# Antibody Fv design against an RNA-binding S4 domain-containing protein

The target was an RNA-binding S4 domain-containing protein from a Saprospiraceae bacterium.

Target sequence (residues cited without a prefix): MIELSIQLSGQEYIELNKLLKLMNVVDSGGMANQMILDGEVKVNGNPAHEKRKKIRPGDVVAIGDHRIEVIAQDPEL

Starting Fv (heavy chain H: and light chain L:, each numbered sequentially): VH: QVQLKQSGPGLVQPSQSLSITCTVSGFSLTDYHVHWVRQSPGKGLEWLGVIFVEGYIVYNTPFTSRLSINKDNSKSQVFFKMNSLQSNDTAIYYCARGGGGGKHVLDYWGQGTLVTVSA VL: DILLTQSPVILSVSPGERVSFSCRASQSVSSYLHWYQQRTNGSPRLLIKYASTLADGIPSRFSGSGSGTDFTLSINSVESEDIADYYCQQSRVLLLTFGAGTKLELK

Co-folded model of the target and the binder:
Amino acid sequence: MIELSIQLSGQEYIELNKLLKLMNVVDSGGMANQMILDGEVKVNGNPAHEKRKKIRPGDVVAIGDHRIEVIAQDPEL
Amino acid sequence: QVQLKQSGPGLVQPSQSLSITCTVSGFSLTDYHVHWVRQSPGKGLEWLGVIFVEGYIVYNTPFTSRLSINKDNSKSQVFFKMNSLQSNDTAIYYCARGGGGGKHVLDYWGQGTLVTVSA
Amino acid sequence: DILLTQSPVILSVSPGERVSFSCRASQSVSSYLHWYQQRTNGSPRLLIKYASTLADGIPSRFSGSGSGTDFTLSINSVESEDIADYYCQQSRVLLLTFGAGTKLELK
Repeated sequence: MIELSIQLSGQEYIELNKLLKLMNVVDSGGMANQMILDGEVKVNGNPAHEKRKKIRPGDVVAIGDHRIEVIAQDPEL
Repeated sequence: QVQLKQSGPGLVQPSQSLSITCTVSGFSLTDYHVHWVRQSPGKGLEWLGVIFVEGYIVYNTPFTSRLSINKDNSKSQVFFKMNSLQSNDTAIYYCARGGGGGKHVLDYWGQGTLVTVSA
Repeated sequence: DILLTQSPVILSVSPGERVSFSCRASQSVSSYLHWYQQRTNGSPRLLIKYASTLADGIPSRFSGSGSGTDFTLSINSVESEDIADYYCQQSRVLLLTFGAGTKLELK
């Protein structure tokens, strides 16, 4: 199990397909989209089917061996 | 010519903070990610995190609570701050350019900043 | 975490000899394995990317091979400027990891 956190930089959310691509979970955006459509990705424990689903601070995305927590920008830093 | 230039060496008292500025030239922070890696005799090369072109940041999990990475694209600067340093944080700290496409090849490295945390 | 094990720890060779460095991954990294050179007091320098692609400006005496879990860096005729530490790094997963390094010495 690979656990990582991604911090947003002033954005309210990140789209699910972009998150998977940035975290190096998949080799291409097309692969990310297909895995979402196939129901292989869970958001907060529930299968996600929207490839552009908005993922917000506090959400947890699970795919394969990855568990990714989205966190907000630290205002002090 | 691609270059990453880091702020100079530091002596840090225990439990204090470390700040390093990485100033880049020959490329734009809107085109390349920047990674941070440290090197110590005890742990060798250790990846600390990355700031993406879009500004998202991923930290190596043990450092998430005390490490902050930010950047200013217009100044071509990336900022590294780590709090609560202890003696085992003594290392050479590097910034490095991440190759495009999310494959994270570190093709150019800064000169390194030696950070010594006094006992 | 993907563990990279480099062997041997030290290589001692004469100038002109062929030398090989080994890197073994704890799980497949496909061809997302890269090699770096670090001279004394220097920063790491990219040598080989994606297992076998020579980085820009690197002499052709360097080469890389392998995929999956077993990777090799080779220098076909060692020169004195090649005295350095050599590291492998995987990028199959974002939590990037490095091997512990192999030191090249000349006799």

All structures and outcomes below are computational predictions, not laboratory measurements.

## 1. H:E54Q, H:V58I and L:L94E

Predicted affinity fell sharply relative to the starting design, which remained the working design. In CDR-H2, H:E54 had formed a salt bridge with K18, and H:V58 had rested against L4, I6 and M23. In CDR-L3, L:L94 had also met M23. The mutant could not be placed reliably, so its contacts were unknown, but losing the ion pair and putting a charge beside methionine were both plausible costs.

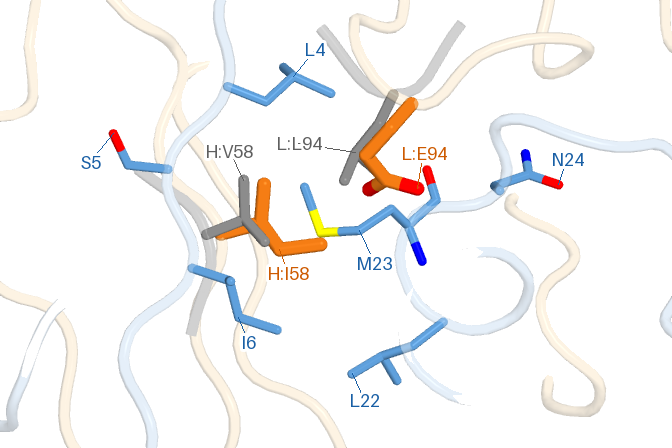
H:V58I and L:L94E near L4, I6 and M23, with old side chains in gray, new ones in orange and target residues in blue. Each close-up shows one of several predicted models, with close polar atoms joined by dashes; the description keeps to bonds found in a majority of the models.

## 2. H:F52W, H:G55L and L:L94E

This mutant was expected to be a much weaker binder. In CDR-H2, tryptophan kept the contact of H:F52 with L22, and H:L55 remained peripheral. L:E94 hydrogen-bonded to N24 but lay against L4 and M23, nonpolar neighbors that probably suited a carboxylate poorly. The L:S91 bond to N24 was also lost.

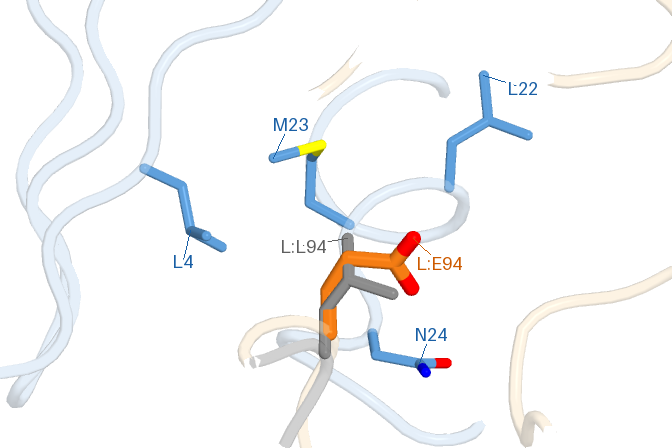
L:L94E with L4, L22, M23 and N24.

## 3. H:I57V and L:R92D

Predicted affinity increased, and both changes entered the working design. H:V57 kept its backbone pairing with Q7 while giving up isoleucine's nonpolar contact there. In CDR-L3, the marginal L:R92 became an aspartate close to the like-charged D27. L:L94 gained contact with N24, but the contacts did not clearly explain the improvement.

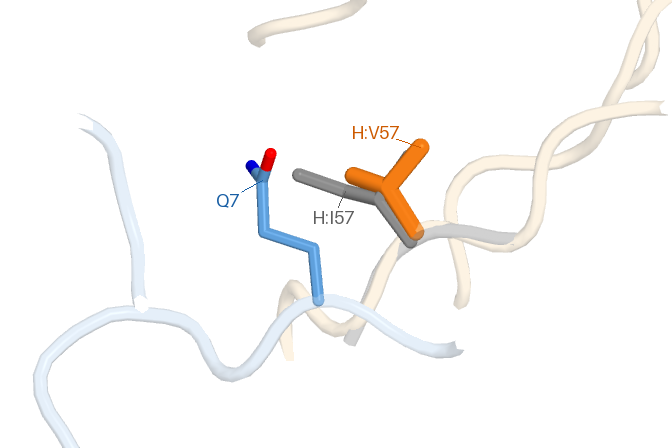
H:I57V beside Q7.

## 4. L:S91D and L:D92S

Predicted affinity was essentially unchanged, and the working design was retained. The N24 hydrogen bond at L:91 involved backbone and survived the substitution. L:S92 removed the like-charge pairing with D27, while L:V93 lost contact with I2. These effects may have been small or may have offset each other.

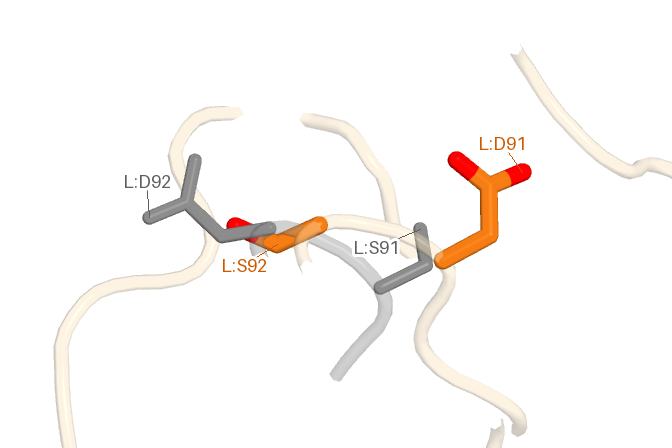
L:S91D and L:D92S, with no target residue close enough to be drawn.

## 5. H:E54T and L:Y32T

A large decrease in predicted affinity followed. H:E54 had paired with K18, and L:Y32 in CDR-L1 had lain against D27 and hydrogen-bonded to it. Neither threonine, probably too short, kept a steady contact. The pose shifted, and the salt bridge from H:K103 in CDR-H3 to D27 disappeared.

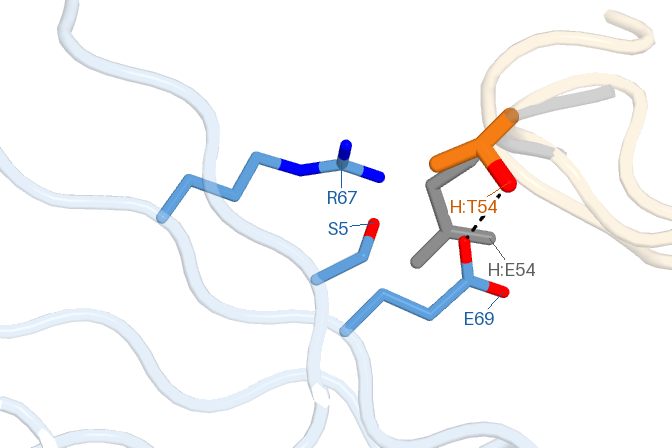
H:E54T with S5, R67 and E69, the old binder laid onto the new pose.

## 6. H:V57Q, H:G102Y and L:L94S

The mutant was expected to bind far more weakly. H:Q57 added hydrogen bonds to Q7 and S9, and H:Y102 in CDR-H3 reached L22 and bonded to N24 through backbone. L:S94 bonded to the M23 backbone but lost leucine's contacts with L4 and N24. The new polar bonds may not have compensated for reduced nonpolar coverage.

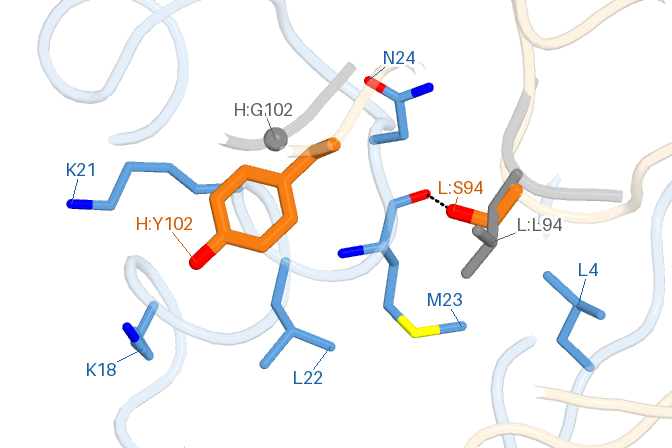
L:L94S and H:G102Y with L4, L22, M23 and N24.

## 7. L:V93A and L:L94Q

Predicted affinity decreased. Shortening L:V93 left only a slight contact with I2. L:Q94 still met L4 and M23, though no longer N24, and placed a polar amide against them. Both changes made CDR-L3 less hydrophobic, which probably outweighed new framework contacts from H:W47 and H:T61.

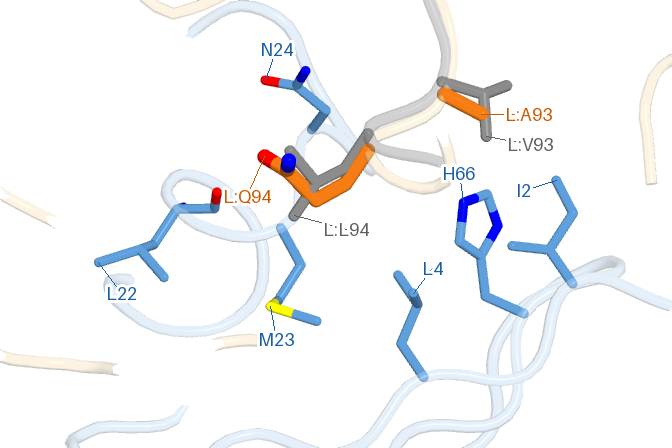
L:L94Q and L:V93A with I2, L4, M23 and N24.

## 8. H:V58A, L:Y32K and L:A55L

This combination was expected to be a stronger binder and became the working design. L:K32 replaced tyrosine's hydrogen bond to D27 with a salt bridge, although H:K103 lost its own bridge to D27 and H:E54 its bridge to K18. H:A58 kept M23 but released L4 and I6, perhaps making room for the framework: H:W47 now met L4, and H:T61 met E3 and bonded to the L4 backbone. In CDR-L2, neither residue at L:55 made steady target contact.

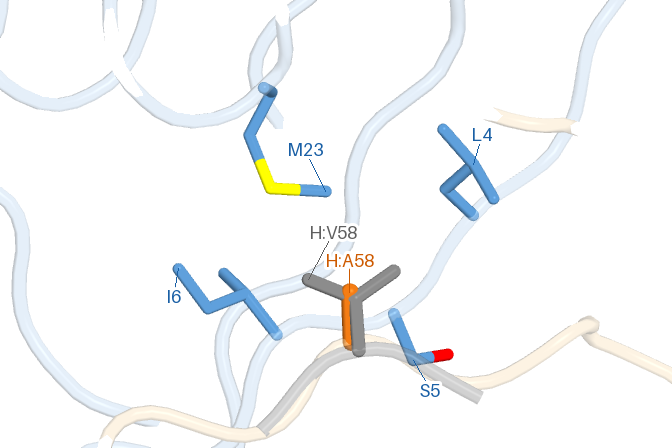
H:V58A with L4, S5, I6 and M23.

## 9. L:L94V and L:L95P

Predicted affinity dropped steeply. L:V94 still touched L4 and M23, whereas proline kept only the L4 contact of L:L95 and lost I2. H:W47, H:Y59 and H:T61 lost contacts with L4, I71 and E3, respectively, although H:E54 regained its salt bridge. Shorter side chains and proline's constrained backbone may have disturbed the fit along the target's first strand.

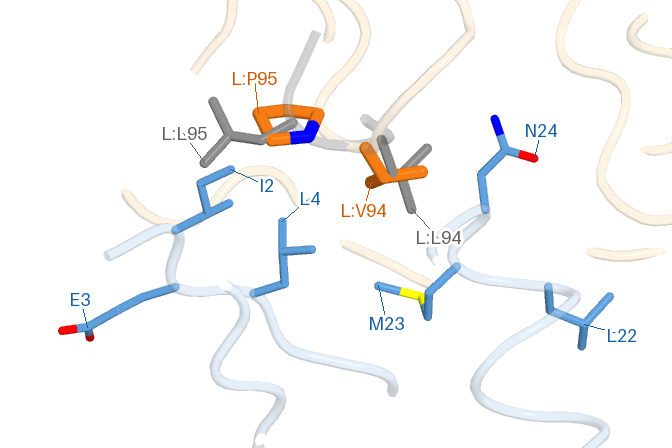
L:L94V and L:L95P with I2, L4 and M23.

## 10. H:Y56W and H:V57S

The expected result was a much weaker binder. Like tyrosine, H:W56 covered I6, L8, Q11, I14, K18 and L22, and it added a hydrogen bond to Q11. H:S57 preserved the backbone pairing with Q7. However, hydrogen bonds from H:Y59 to Q7, H:T61 to L4 and H:K103 to K21 were lost, suggesting that the larger ring or the serine had unsettled the surrounding interface.

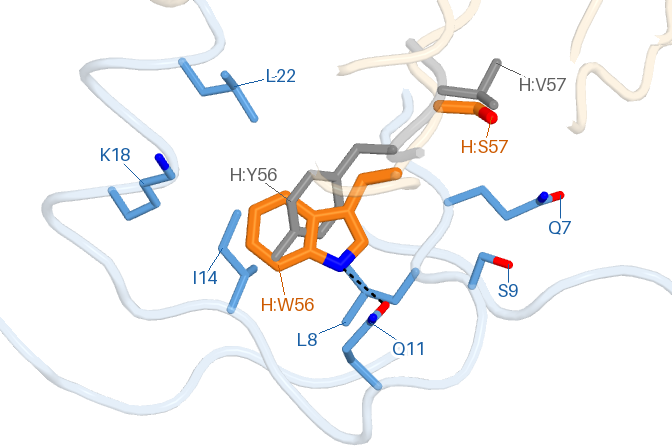
H:Y56W and H:V57S with Q7, L8, Q11, I14, K18 and L22.

## 11. H:V57A and L:L95S

Predicted affinity decreased greatly. H:A57 kept the Q7 backbone bond, but L:S95 lost I2 and only grazed L4. H:T61 and H:K103 also lost hydrogen bonds. Removal of the leucine was the most visible cost, although alanine, which favors an extended backbone less than valine does, may have contributed.

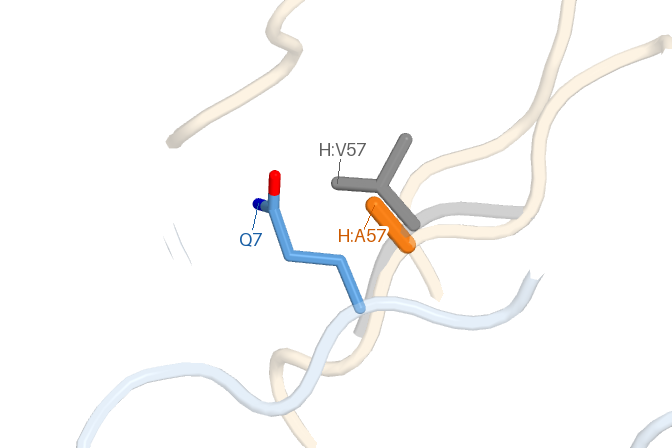
H:V57A beside Q7.

## 12. H:F52K and H:V57L

These changes were expected to give a far weaker binder. H:K52 stayed against L22 and bonded to its backbone, but put a charge where an aromatic ring had covered a leucine, probably at a desolvation cost. H:L57 kept the backbone pairing and added contact with Q7, while H:Y59 lost its hold on that residue.

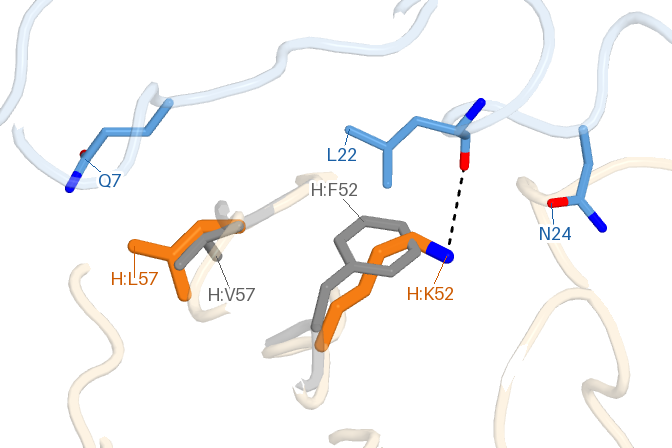
H:V57L and H:F52K with Q7, L22 and N24.

## 13. H:Y56N and L:S91D

Predicted affinity rose, and the working design took on both changes. H:N56 gave up tyrosine's broad footprint, keeping only L8, and added a hydrogen bond to the S9 backbone. L:D91 maintained the backbone bond to N24, and H:G102 gained one, while H:Y59 and H:K103 lost hydrogen bonds. A compact polar residue may have fitted this target loop better than a ring, although H:Y56N was not tested alone.

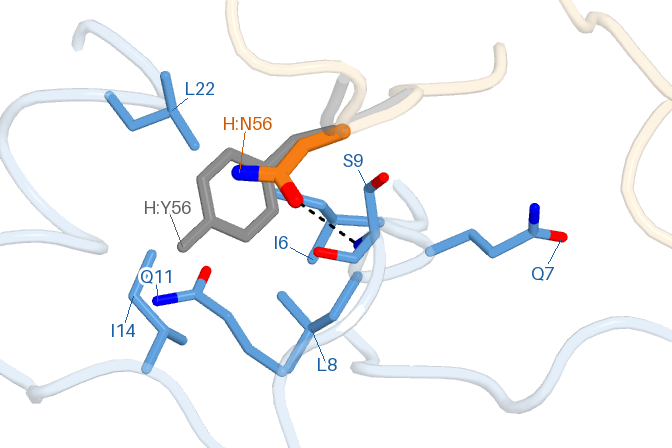
H:Y56N with I6, L8, S9, Q11, I14 and L22.

## 14. H:G55N, H:H104S and L:L94N

The mutant showed a large loss of predicted affinity. H:N55 gained a hydrogen bond to S9, but its neighbor H:N56 lost L8. In CDR-H3, H:S104 lacked histidine's bond to N24. L:N94 paired with the M23 backbone and gave up L4, so once more added polar bonds appeared unable to replace nonpolar contact.

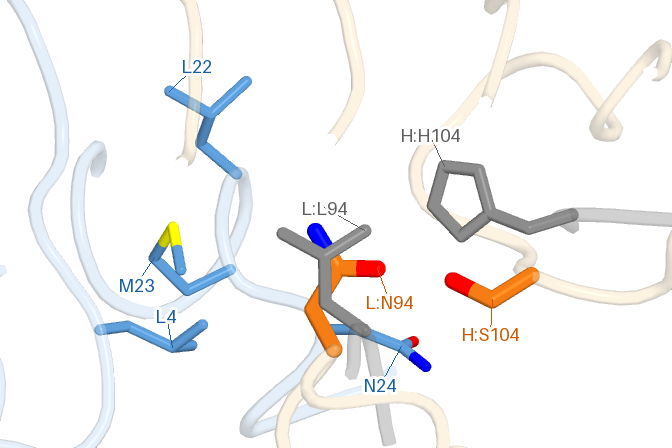
L:L94N and H:H104S with L4, M23 and N24.

## 15. H:H104N and L:K32Y

A weaker binder was expected from this pair. Restoring tyrosine at L:32 exchanged the D27 salt bridge for a glancing contact. H:N104 did not reproduce histidine's hydrogen bond to N24, and the H:G102 bond to N24 was also lost. Either set of losses could have accounted for the decrease.

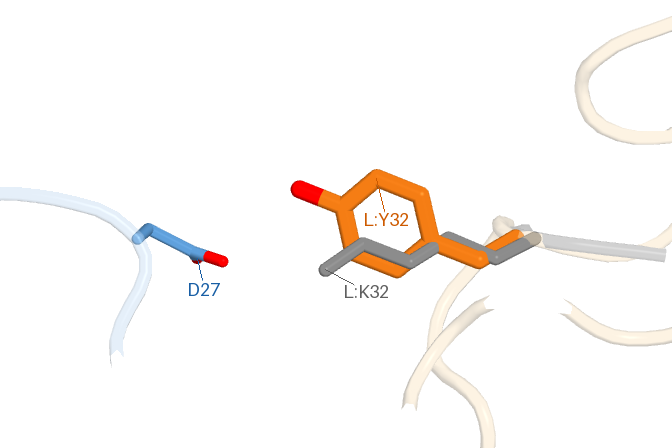
L:K32Y beside D27.

## 16. H:D31S and H:H104N

Predicted affinity stayed about level, and the changes were not adopted. H:31 in CDR-H1 had no steady target contact as either residue. H:104 and H:G102 again lost their N24 bonds, while H:F52 gained contact with M23. Those bonds thus appeared dispensable, pointing to L:K32Y as the likelier cause of the decrease in mutant 15.

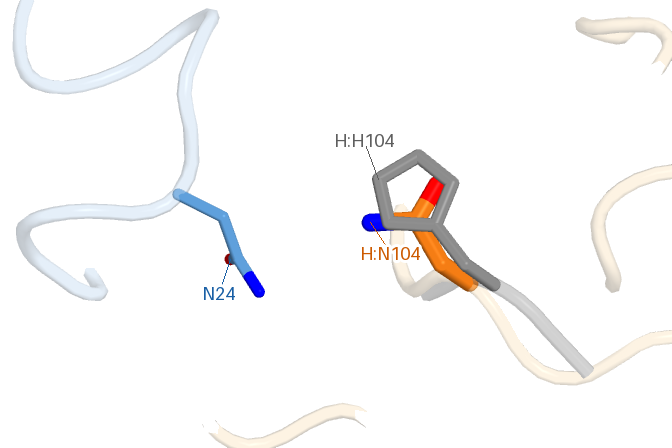
H:H104N beside N24.

## 17. H:F52Y and H:G102E

Predicted affinity fell far below that of the working design. H:Y52 kept the L22 contact and added a hydrogen bond to its backbone. H:E102 lost glycine's backbone bond to N24 and found no steady partner, and L:V93 lost H66. Since mutant 16 had tolerated losing that bond, the unpaired charge, the loss of glycine's flexibility or the added hydroxyl seemed likelier causes.

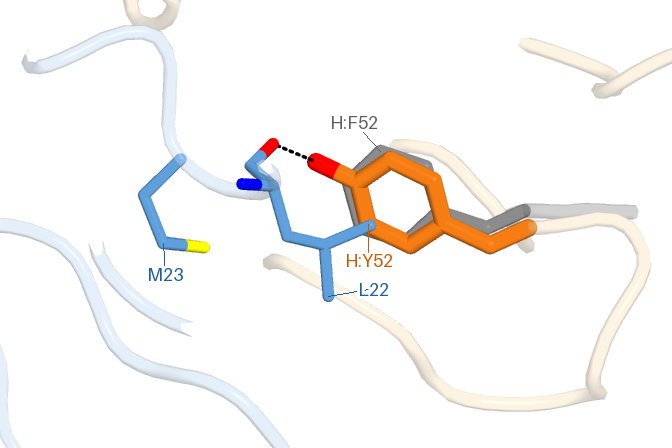
H:F52Y with L22 and M23.

## 18. H:N56D, H:V57T and L:L95F

This mutant was expected to be a much weaker binder, and no reliable binding mode was found. Previously, H:N56 had engaged L8 and S9, H:V57 had paired with Q7, and L:L95 had covered I2 and L4. Aspartate lacks asparagine's side-chain hydrogen-bond donor, threonine adds polarity and phenylalanine adds bulk, but their effects could not be separated.

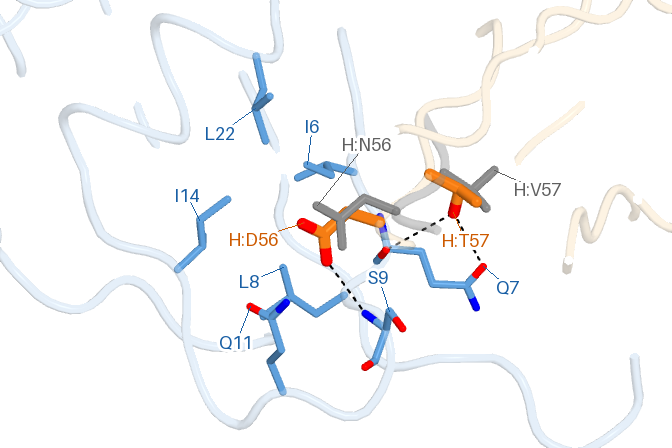
H:N56D and H:V57T with Q7, L8 and S9.

## Final design and target preferences

Mutant 13 was the best design overall, with a confidently modelled interface and much higher predicted affinity than the start. It carried H:Y56N, H:I57V, H:V58A, L:Y32K, L:A55L, L:S91D and L:R92D.

Final sequence: VH: QVQLKQSGPGLVQPSQSLSITCTVSGFSLTDYHVHWVRQSPGKGLEWLGVIFVEGNVAYNTPFTSRLSINKDNSKSQVFFKMNSLQSNDTAIYYCARGGGGGKHVLDYWGQGTLVTVSA VL: DILLTQSPVILSVSPGERVSFSCRASQSVSSKLHWYQQRTNGSPRLLIKYASTLLDGIPSRFSGSGSGTDFTLSINSVESEDIADYYCQQDDVLLLTFGAGTKLELK

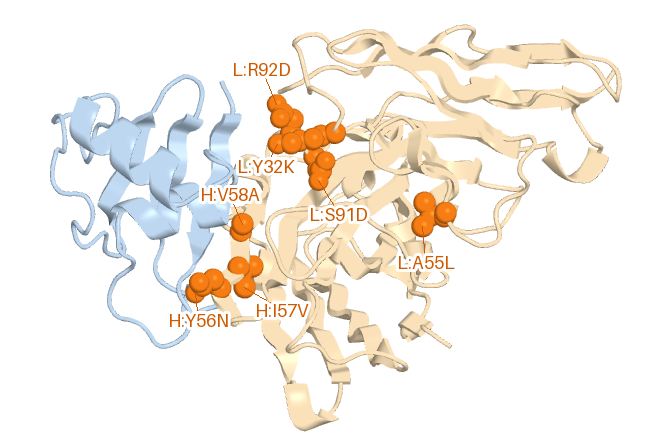
The final complex, with the target in pale blue, the binder in pale orange and side chains that differ from the start as orange spheres.

Because changes always came in combination, preferences at single positions remain inferences. The predictions favored nonpolar coverage of I2, L4, L22 and M23 by L:V93, L:L94, L:L95, H:F52 and framework H:W47. Every mutant that replaced L:L94, L:L95 or H:F52 had lower predicted affinity, even when the replacement was hydrophobic.

Along the target's first strand, they favored backbone pairing of H:V57 with Q7 and H:Y59 with S5, supported by framework H:T61 and H:T64. Compact side chains suited CDR-H2: asparagine at H:56 for L8 and S9, valine at H:57 and alanine at H:58. At D27 they favored the positive charge of L:K32. N24 was held through backbone bonds with L:D91 and H:G102, and its bond to H:H104 appeared optional.

The predictions argued against polar or charged residues on the hydrophobic patch, against replacing the glycines at H:55 and H:102, and against trading the CDR-L3 leucines for extra hydrogen bonds.